# Substitutions in a minibinder against a YutG/PgpA domain-containing protein

The target is a YutG/PgpA domain-containing protein from Methanosarcinales.

Target sequence: MPDKQDIFETLNKYGITEDAITDAAMELYVPHPGIDTEELARDAFKRELDFALSDPNLCILVYAATLLEEEGESGGLPGITAQEFKRDPVYLIADEVLGIAIAKYIGGYKGMFEFTRFDQNKPGILGKLGPFLDDAIAGLIGGVSSNMYSRSLQGV

Starting binder sequence: SRQEAFDLLYDIYYLEYGDPEIARDEAREEVEEHGDDAFDAILFEFPGYTVEDLKEMADILRSF

A model of the two together, with the target as the first chain:
């Protein structure tokens, strides 16, 4: 079954490490009961990230985003040139739909709201990624962050 | 107000379920559970958000 180690073998090729993901998440972290310090929040986020990536379906969804990004960059997407893809055309919303689906899969509607916040702010690595990876990683961070907040209330 | 909390919860649950009757029923139930604290309870679930932020994000999400 695909797991966290498998997906990071792929993501590392894009400079997307677990630490880079966590660092981006911590830029927008808000102190909350059970995670009052960044150190506590970082630990909680990493636990929730590890738990989420133990699900093979999430790993496959994130992997699908890497394939779409690669195809977009090389001009392999049907009807979209590499140059058009680089400009992130207005009609292309498949990346947002995928990011929303990832966030919802992990954390429901709270994950979707966090996805939107991260996708608008683009902290850390999110500001450096192409369209599919930007949205997919924002979806991953959003879903995991929402679970971090929800779990901290329960784990008190 | 409770009406404002209901409206926001309706938008949230409509995004979740895609069904206006379910969204209305869920939003009503949550407002009734929390009474005058409903709005504070909503914001507690969304650390760092204002009401305006939540409304804006709901509008963005509905555009997909």
């Amino acid at each position: 079954m695909p797991d966290k180690q498998d997906i990071f073998e792929t993501l590392n090729k894009y400079g997307i490490t677990e630490d880079a993901i966590t660092d981006a998440a911590m830029e927008l972290y808000v102190p909350h009961p059970g995670i009052d310090t960044e150190e506590l929040a970082r630990d909680a986020f990493k636990r929730e990230l590890d738990f989420a990536l133990s699900d093979p379906n999430l790993c496959i969804l994130v992997y699908a985003a890497t394939l779409l990004e690669e195809e977009g960059e090389s001009g392999g997407l049907p009807g979209i040139t590499a140059q058009e893809f680089k400009r992130d055309p207005v009609y292309l919303i498949a990346d947002e739909v995928l990011g929303i689906a990832i966030a919802k899969y992990i954390g429901g509607y709270k994950g979707m709201f966090e996805f939107t916040r991260f996708d608008q702010n683009k902290p850390g690595i999110l500001g450096k990624l192409g369209p599919f990876l930007d949205d997919a990683i924002a979806g991953l961070i959003g879903g995991v962050s929402s679970n971090m907040y929800s779990r901290s209330l329960q784990g008190v | 107000s409770r009406q404002e909390a209901f409206d926001l919860l309706y938008d949230i649950y409509y995004l979740e379920y895609g069904d206006p009757e379910i969204a209305r029923d869920e939003a009503r139930e949550e407002v009734e559970e929390h009474g005058d604290d409903a709005f504070d309870a909503i914001l507690f679930e969304f650390p760092g958000y204002t009401v305006e932020d939540l409304k804006e994000m709901a509008d963005i999400l509905r555009s997909f």

All structures and binding effects described here are computed predictions, not measurements.

## The binder's termini and helices 3 and 4

F64Y adds a hydroxyl to the binder's last residue, whose ring rests on target Glu96 and Ile100. Predicted binding is about unchanged, and the starting sequence remains the working design. Tyr64 touches the same residues, which suggests that the ring makes the contact and the hydroxyl adds little.

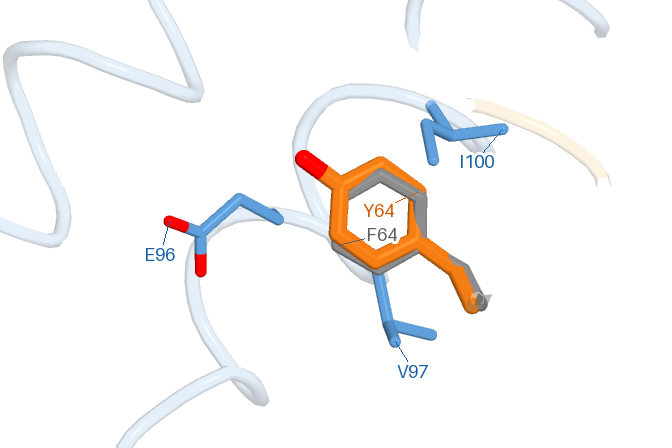
F64Y beside target Glu96, Val97 and Ile100, with the old side chain in gray, the new one in orange and target residues in blue. Here and below, any dashes link polar atoms that lie close in one sampled model; the text counts only contacts that most of the models share.

The next variant combines E45D in helix 3 with L54E in helix 4. Binder Glu45 forms a salt bridge with target Lys110, while binder Leu54 lies against target Phe113. The pair is predicted to diminish binding and is dropped. No reliable bound arrangement emerges. The shorter aspartate may reach the lysine poorly, and a carboxylate is an unfavorable partner for an aromatic face, but the effects cannot be separated.

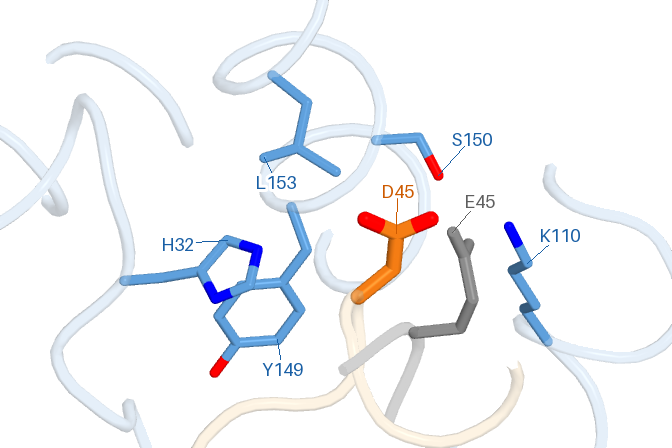
E45D, laid onto the earlier design's pose, with target His32, Lys110, Tyr149, Ser150 and Leu153.

S1G and M57N come together. Binder Ser1 has no lasting contact with the target, whereas Met57 in helix 4 touches target Phe113, Thr116 and Gln120. The result is a predicted gain, and this variant becomes the working design. Asn57 stays against Phe113 and Thr116, and binder Phe64 now also reaches target Ile93. A small amide may suit the polar threonine and glutamine nearby better than methionine does, although neither substitution is tested alone.

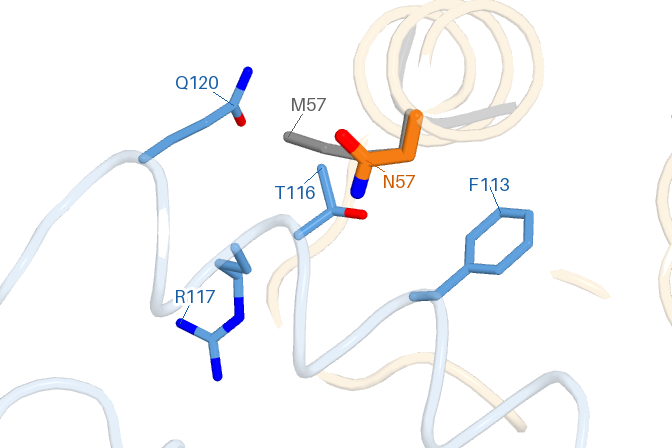
M57N with target Phe113, Thr116, Arg117 and Gln120.

E45A removes the binder carboxylate that pairs with target Lys110. Predicted affinity is lower, so Glu45 stays. Ala45 only grazes the lysine, and a backbone hydrogen bond from binder Leu15 to target Lys104 also disappears. Loss of the salt bridge is the likely cause, since alanine has neither the charge nor the reach of glutamate.

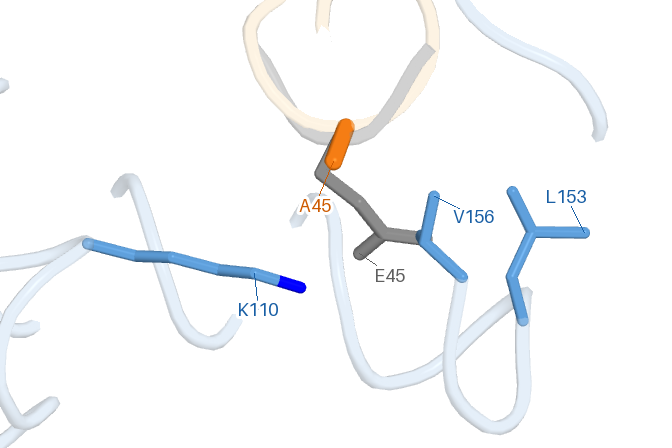
E45A with target Lys110, Leu153 and Val156.

In helix 4, E56N replaces a glutamate that just brushes target Gln120. The variant ranks about level with the working design and is not kept. Asn56 makes no persistent contact with the target, consistent with a peripheral position that contributes little.

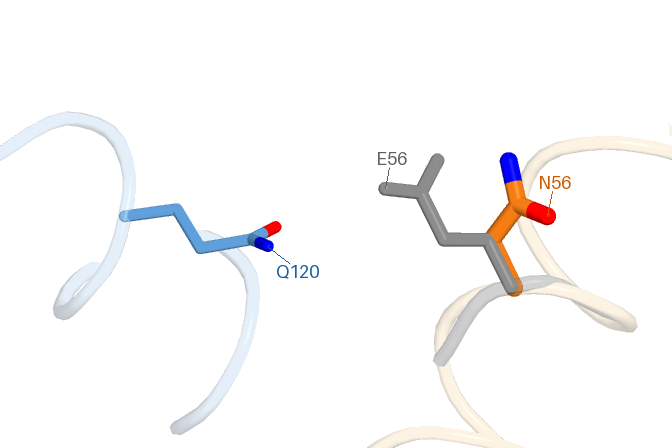
E56N near target Gln120.

L54R puts arginine in place of the binder leucine lying against target Phe113. A large predicted loss follows, and Leu54 is retained. The variant cannot be placed on the target with confidence. A long, charged side chain probably fits poorly where leucine offers the ring a compact nonpolar surface.

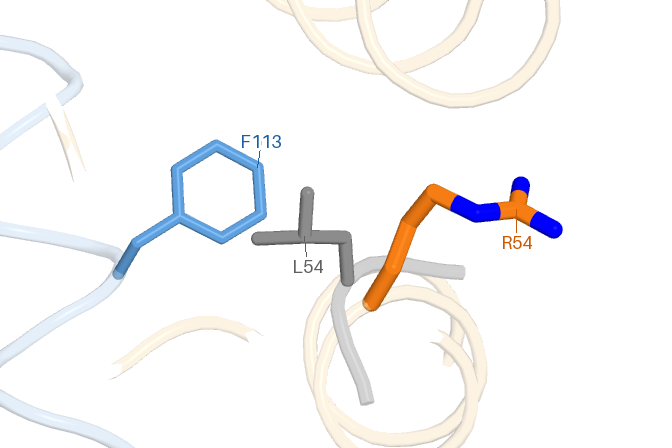
L54R next to target Phe113.

## Helix 1 and the stretch between helices 3 and 4

E16D shortens a helix 1 residue that lies on target Tyr109, hydrogen bonds to that residue's backbone, and makes a backbone hydrogen bond to target Lys104. Predicted affinity holds about steady, and the working design is unchanged. Asp16 still touches Tyr109, but the hydrogen bonds are gone, as is the one from binder Leu15 to Lys104. These bonds therefore appear to offer little net benefit.

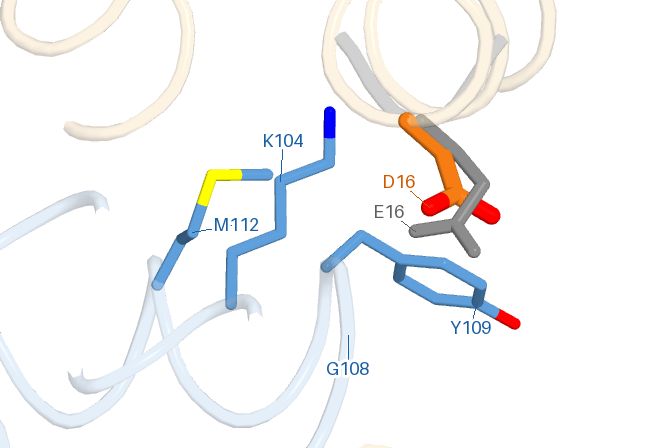
E16D with target Lys104, Gly108, Tyr109 and Met112.

Y49H alters the loop before helix 4. Binder Tyr49 lies against target Phe113, Glu114 and Arg117, with hydrogen bonds to the Glu114 side chain and to the backbone of Phe113 and Glu114. The substitution is predicted to boost binding greatly and is carried forward.

His49 keeps contact with Phe113 and Arg117 and a hydrogen bond to Glu114. Elsewhere, binder Asn57 gains hydrogen bonds to target Thr116 and Gln120, and binder Phe44 reaches target Pro33. The binder gives up the Leu15 bond to target Lys104, along with the packing of its Glu45 and Ile60 against target Lys110 and Thr116, respectively. The smaller polar ring may let the binder settle into a better overall fit while still engaging the glutamate.

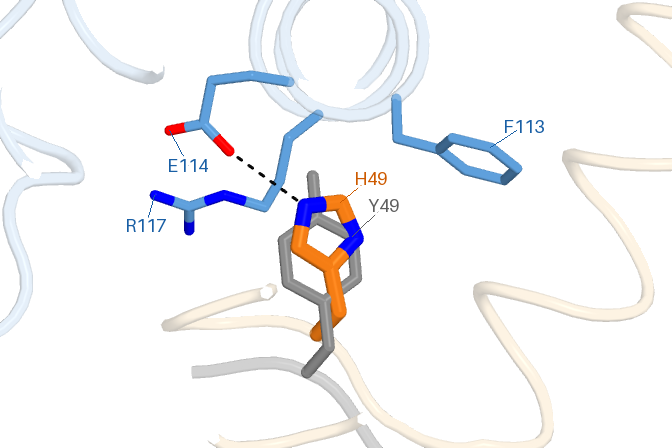
Y49H with target Phe113, Glu114 and Arg117.

In the same loop, P47G removes a proline that sits against target Val30, His32 and Tyr149. This variant is expected to be a much weaker binder and is discarded. Its bound position is uncertain, so no new contacts can be assigned. Glycine lacks both the nonpolar ring and the backbone restraint of proline, and either could matter here.

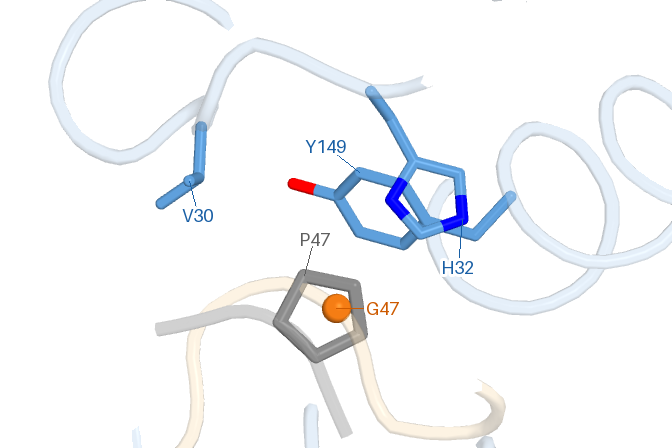
P47G with target Val30, His32 and Tyr149.

G48K and H49F change adjacent loop residues. Binder Gly48 lightly contacts target Val30 and Arg117, while binder His49 meets target Phe113 and Arg117 and hydrogen bonds to Glu114. The variant ranks far lower, and neither substitution is kept. No dependable complex is predicted. Phenylalanine cannot make the side-chain hydrogen bonds of histidine, and lysine may distort the turn or repel Arg117. Either change, or both, could be responsible.

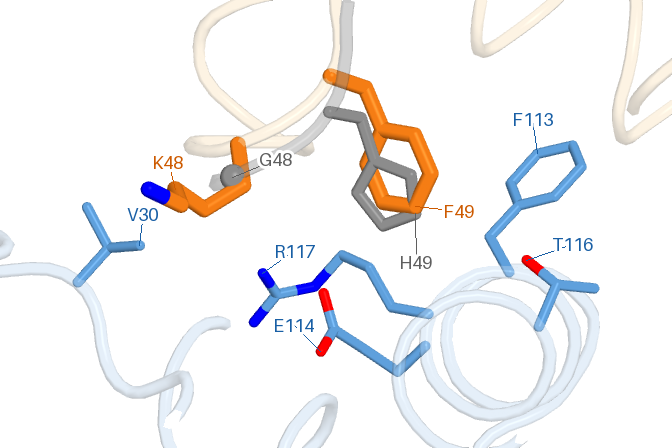
H49F and G48K with target Val30, Phe113, Glu114, Thr116 and Arg117.

## Around target Phe113, Tyr109 and Ile100

L54V places a shorter nonpolar side chain at the helix 4 position that contacts target Phe113. Predicted affinity is far lower, so leucine stays. Val54 still touches the ring, but binder His49 loses its hydrogen bond to target Glu114. The binder regains the Leu15 backbone bond to target Lys104 and the Glu45 packing against target Lys110, evidently without compensating. Valine has less reach and is less favorable in a helix, so together with L54R this suggests that the position needs leucine's shape as well as its nonpolar character.

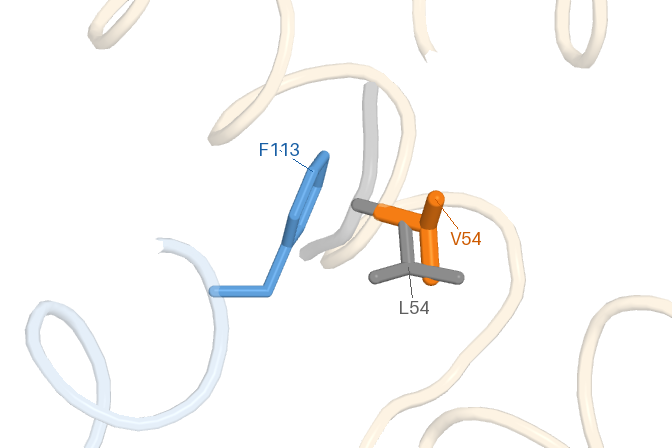
L54V next to target Phe113.

Y13E exchanges a helix 1 tyrosine, which leans on target Tyr109, for glutamate. There is no clear predicted gain or loss, and the substitution is not adopted. Glu13 has no stable contact with the target, implying that this meeting of aromatic rings is dispensable.

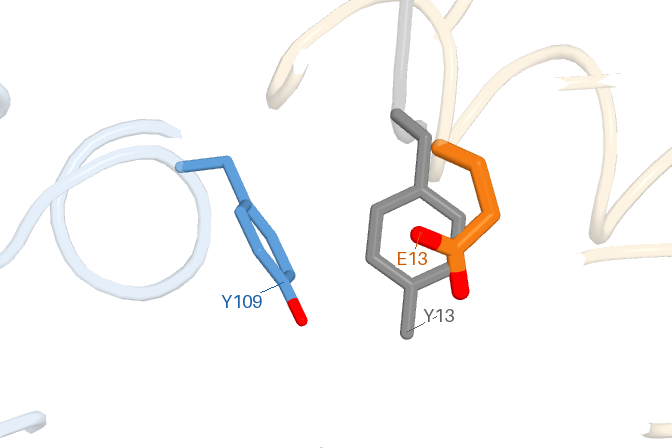
Y13E near target Tyr109.

F64N replaces the binder's terminal ring, which now covers target Ile93, Glu96, Val97 and Ile100. The change is predicted to diminish binding, and Phe64 remains. Asn64 reaches only Ile100. Because tyrosine is tolerated here and asparagine is not, this mostly nonpolar patch seems to favor a broad ring over a small polar group.

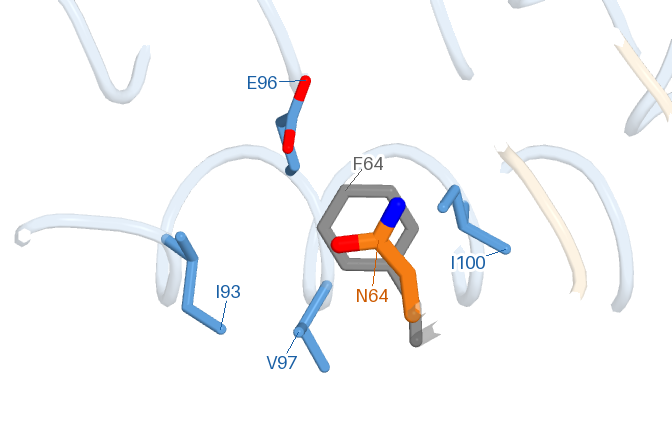
F64N with target Ile93, Glu96, Val97 and Ile100.

E16K reverses the charge of the helix 1 residue that rests on target Tyr109 and hydrogen bonds to its backbone. The variant is expected to be a stronger binder and becomes the working design. Lys16 stays on Tyr109 without the hydrogen bond. Farther away, binder Gly48 gains a backbone hydrogen bond to target Arg117, and binder Pro47 loses contact with target Val30. As with E16D, the hydrogen bond at position 16 seems expendable, but the local contacts do not explain the gain.

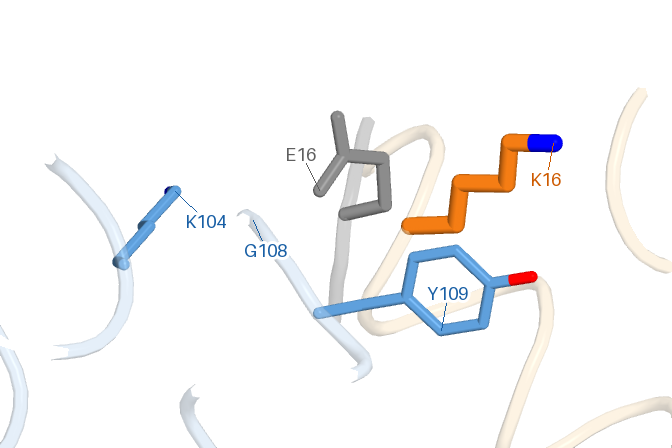
E16K with target Lys104, Gly108 and Tyr109.

I12M is paired with N57S. Binder Ile12 lies against target Tyr109 and Phe113, while binder Asn57 touches target Phe113 and Thr116 and hydrogen bonds to Thr116 and Gln120. The variant ranks about the same and is not carried forward. Met12 keeps the same partners, and Ser57 keeps all but Gln120. The backbone bond from binder Gly48 to target Arg117 is lost. Each substitution preserves the general character of its position, which may explain why the pair is tolerated, though opposing effects could also cancel.

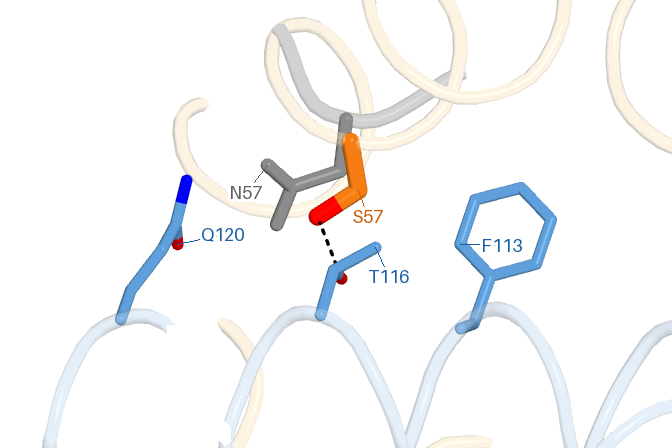
N57S with target Phe113, Thr116 and Gln120.

P47E and A58Y replace the loop proline that contacts target His32 and Tyr149 and a helix 4 alanine that meets target Phe113. The outcome is a large predicted loss, and the working design stands. The modelled complex is too uncertain to yield contacts. Glutamate may loosen the loop and forfeit proline's packing, while tyrosine may be too bulky beside Phe113, but their separate effects are unknown.

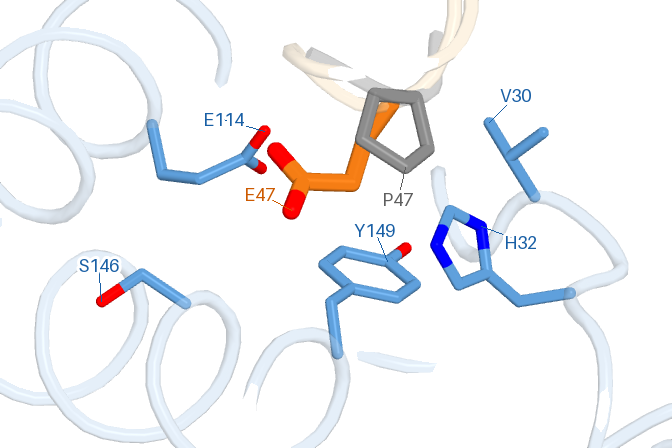
P47E with target Val30, His32, Glu114, Ser146 and Tyr149.

## The whole interface

The best design carries S1G, E16K, Y49H and M57N. It ranks far higher than the starting binder, and its interface is predicted with confidence.

Final binder sequence: GRQEAFDLLYDIYYLKYGDPEIARDEAREEVEEHGDDAFDAILFEFPGHTVEDLKENADILRSF

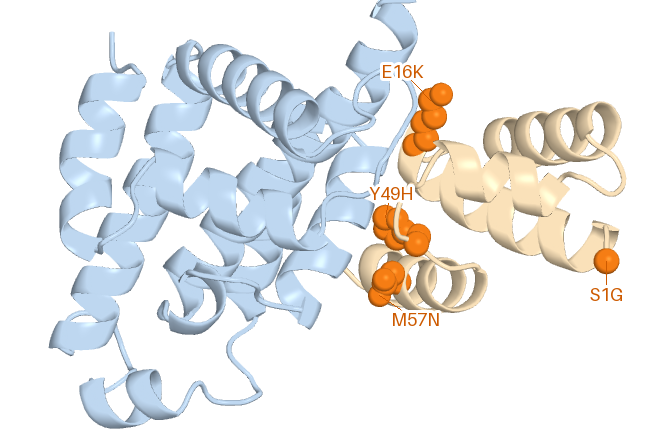
The final complex, with the target in pale blue, the binder in pale orange and the side chains that differ from the start as orange spheres.

The predictions favor a close-fitting, largely nonpolar enclosure for target Phe113, to which binder Ile12, Leu15, Phe46, Leu54, Ala58 and Leu61 all contribute. Of these, only Leu54 is tested alone, and it is strongly preferred over both valine and arginine. At the binder's C terminus, an aromatic residue at position 64 suits the target patch around Ile100.

In the binder's loop, the predictions favor proline at 47, against target His32 and Tyr149, and histidine at 49, with Gly48 retained between them. In the final model, His49 hydrogen bonds to the backbone of target Phe113 and lies against Glu114 and Arg117. Glutamate at binder position 45 supplies a salt bridge to target Lys110. A small polar residue at binder position 57 appears to suit target Thr116, although the evidence comes from paired substitutions. Lysine is preferred to glutamate at binder position 16 for unclear reasons, while positions 13 and 56 are indifferent to the changes tried.

By these predictions, a binder should avoid a charged or shortened side chain at 54, removal of the acid at 45, a small polar residue at 64, replacement of Pro47, and the combination of lysine at 48 with phenylalanine at 49.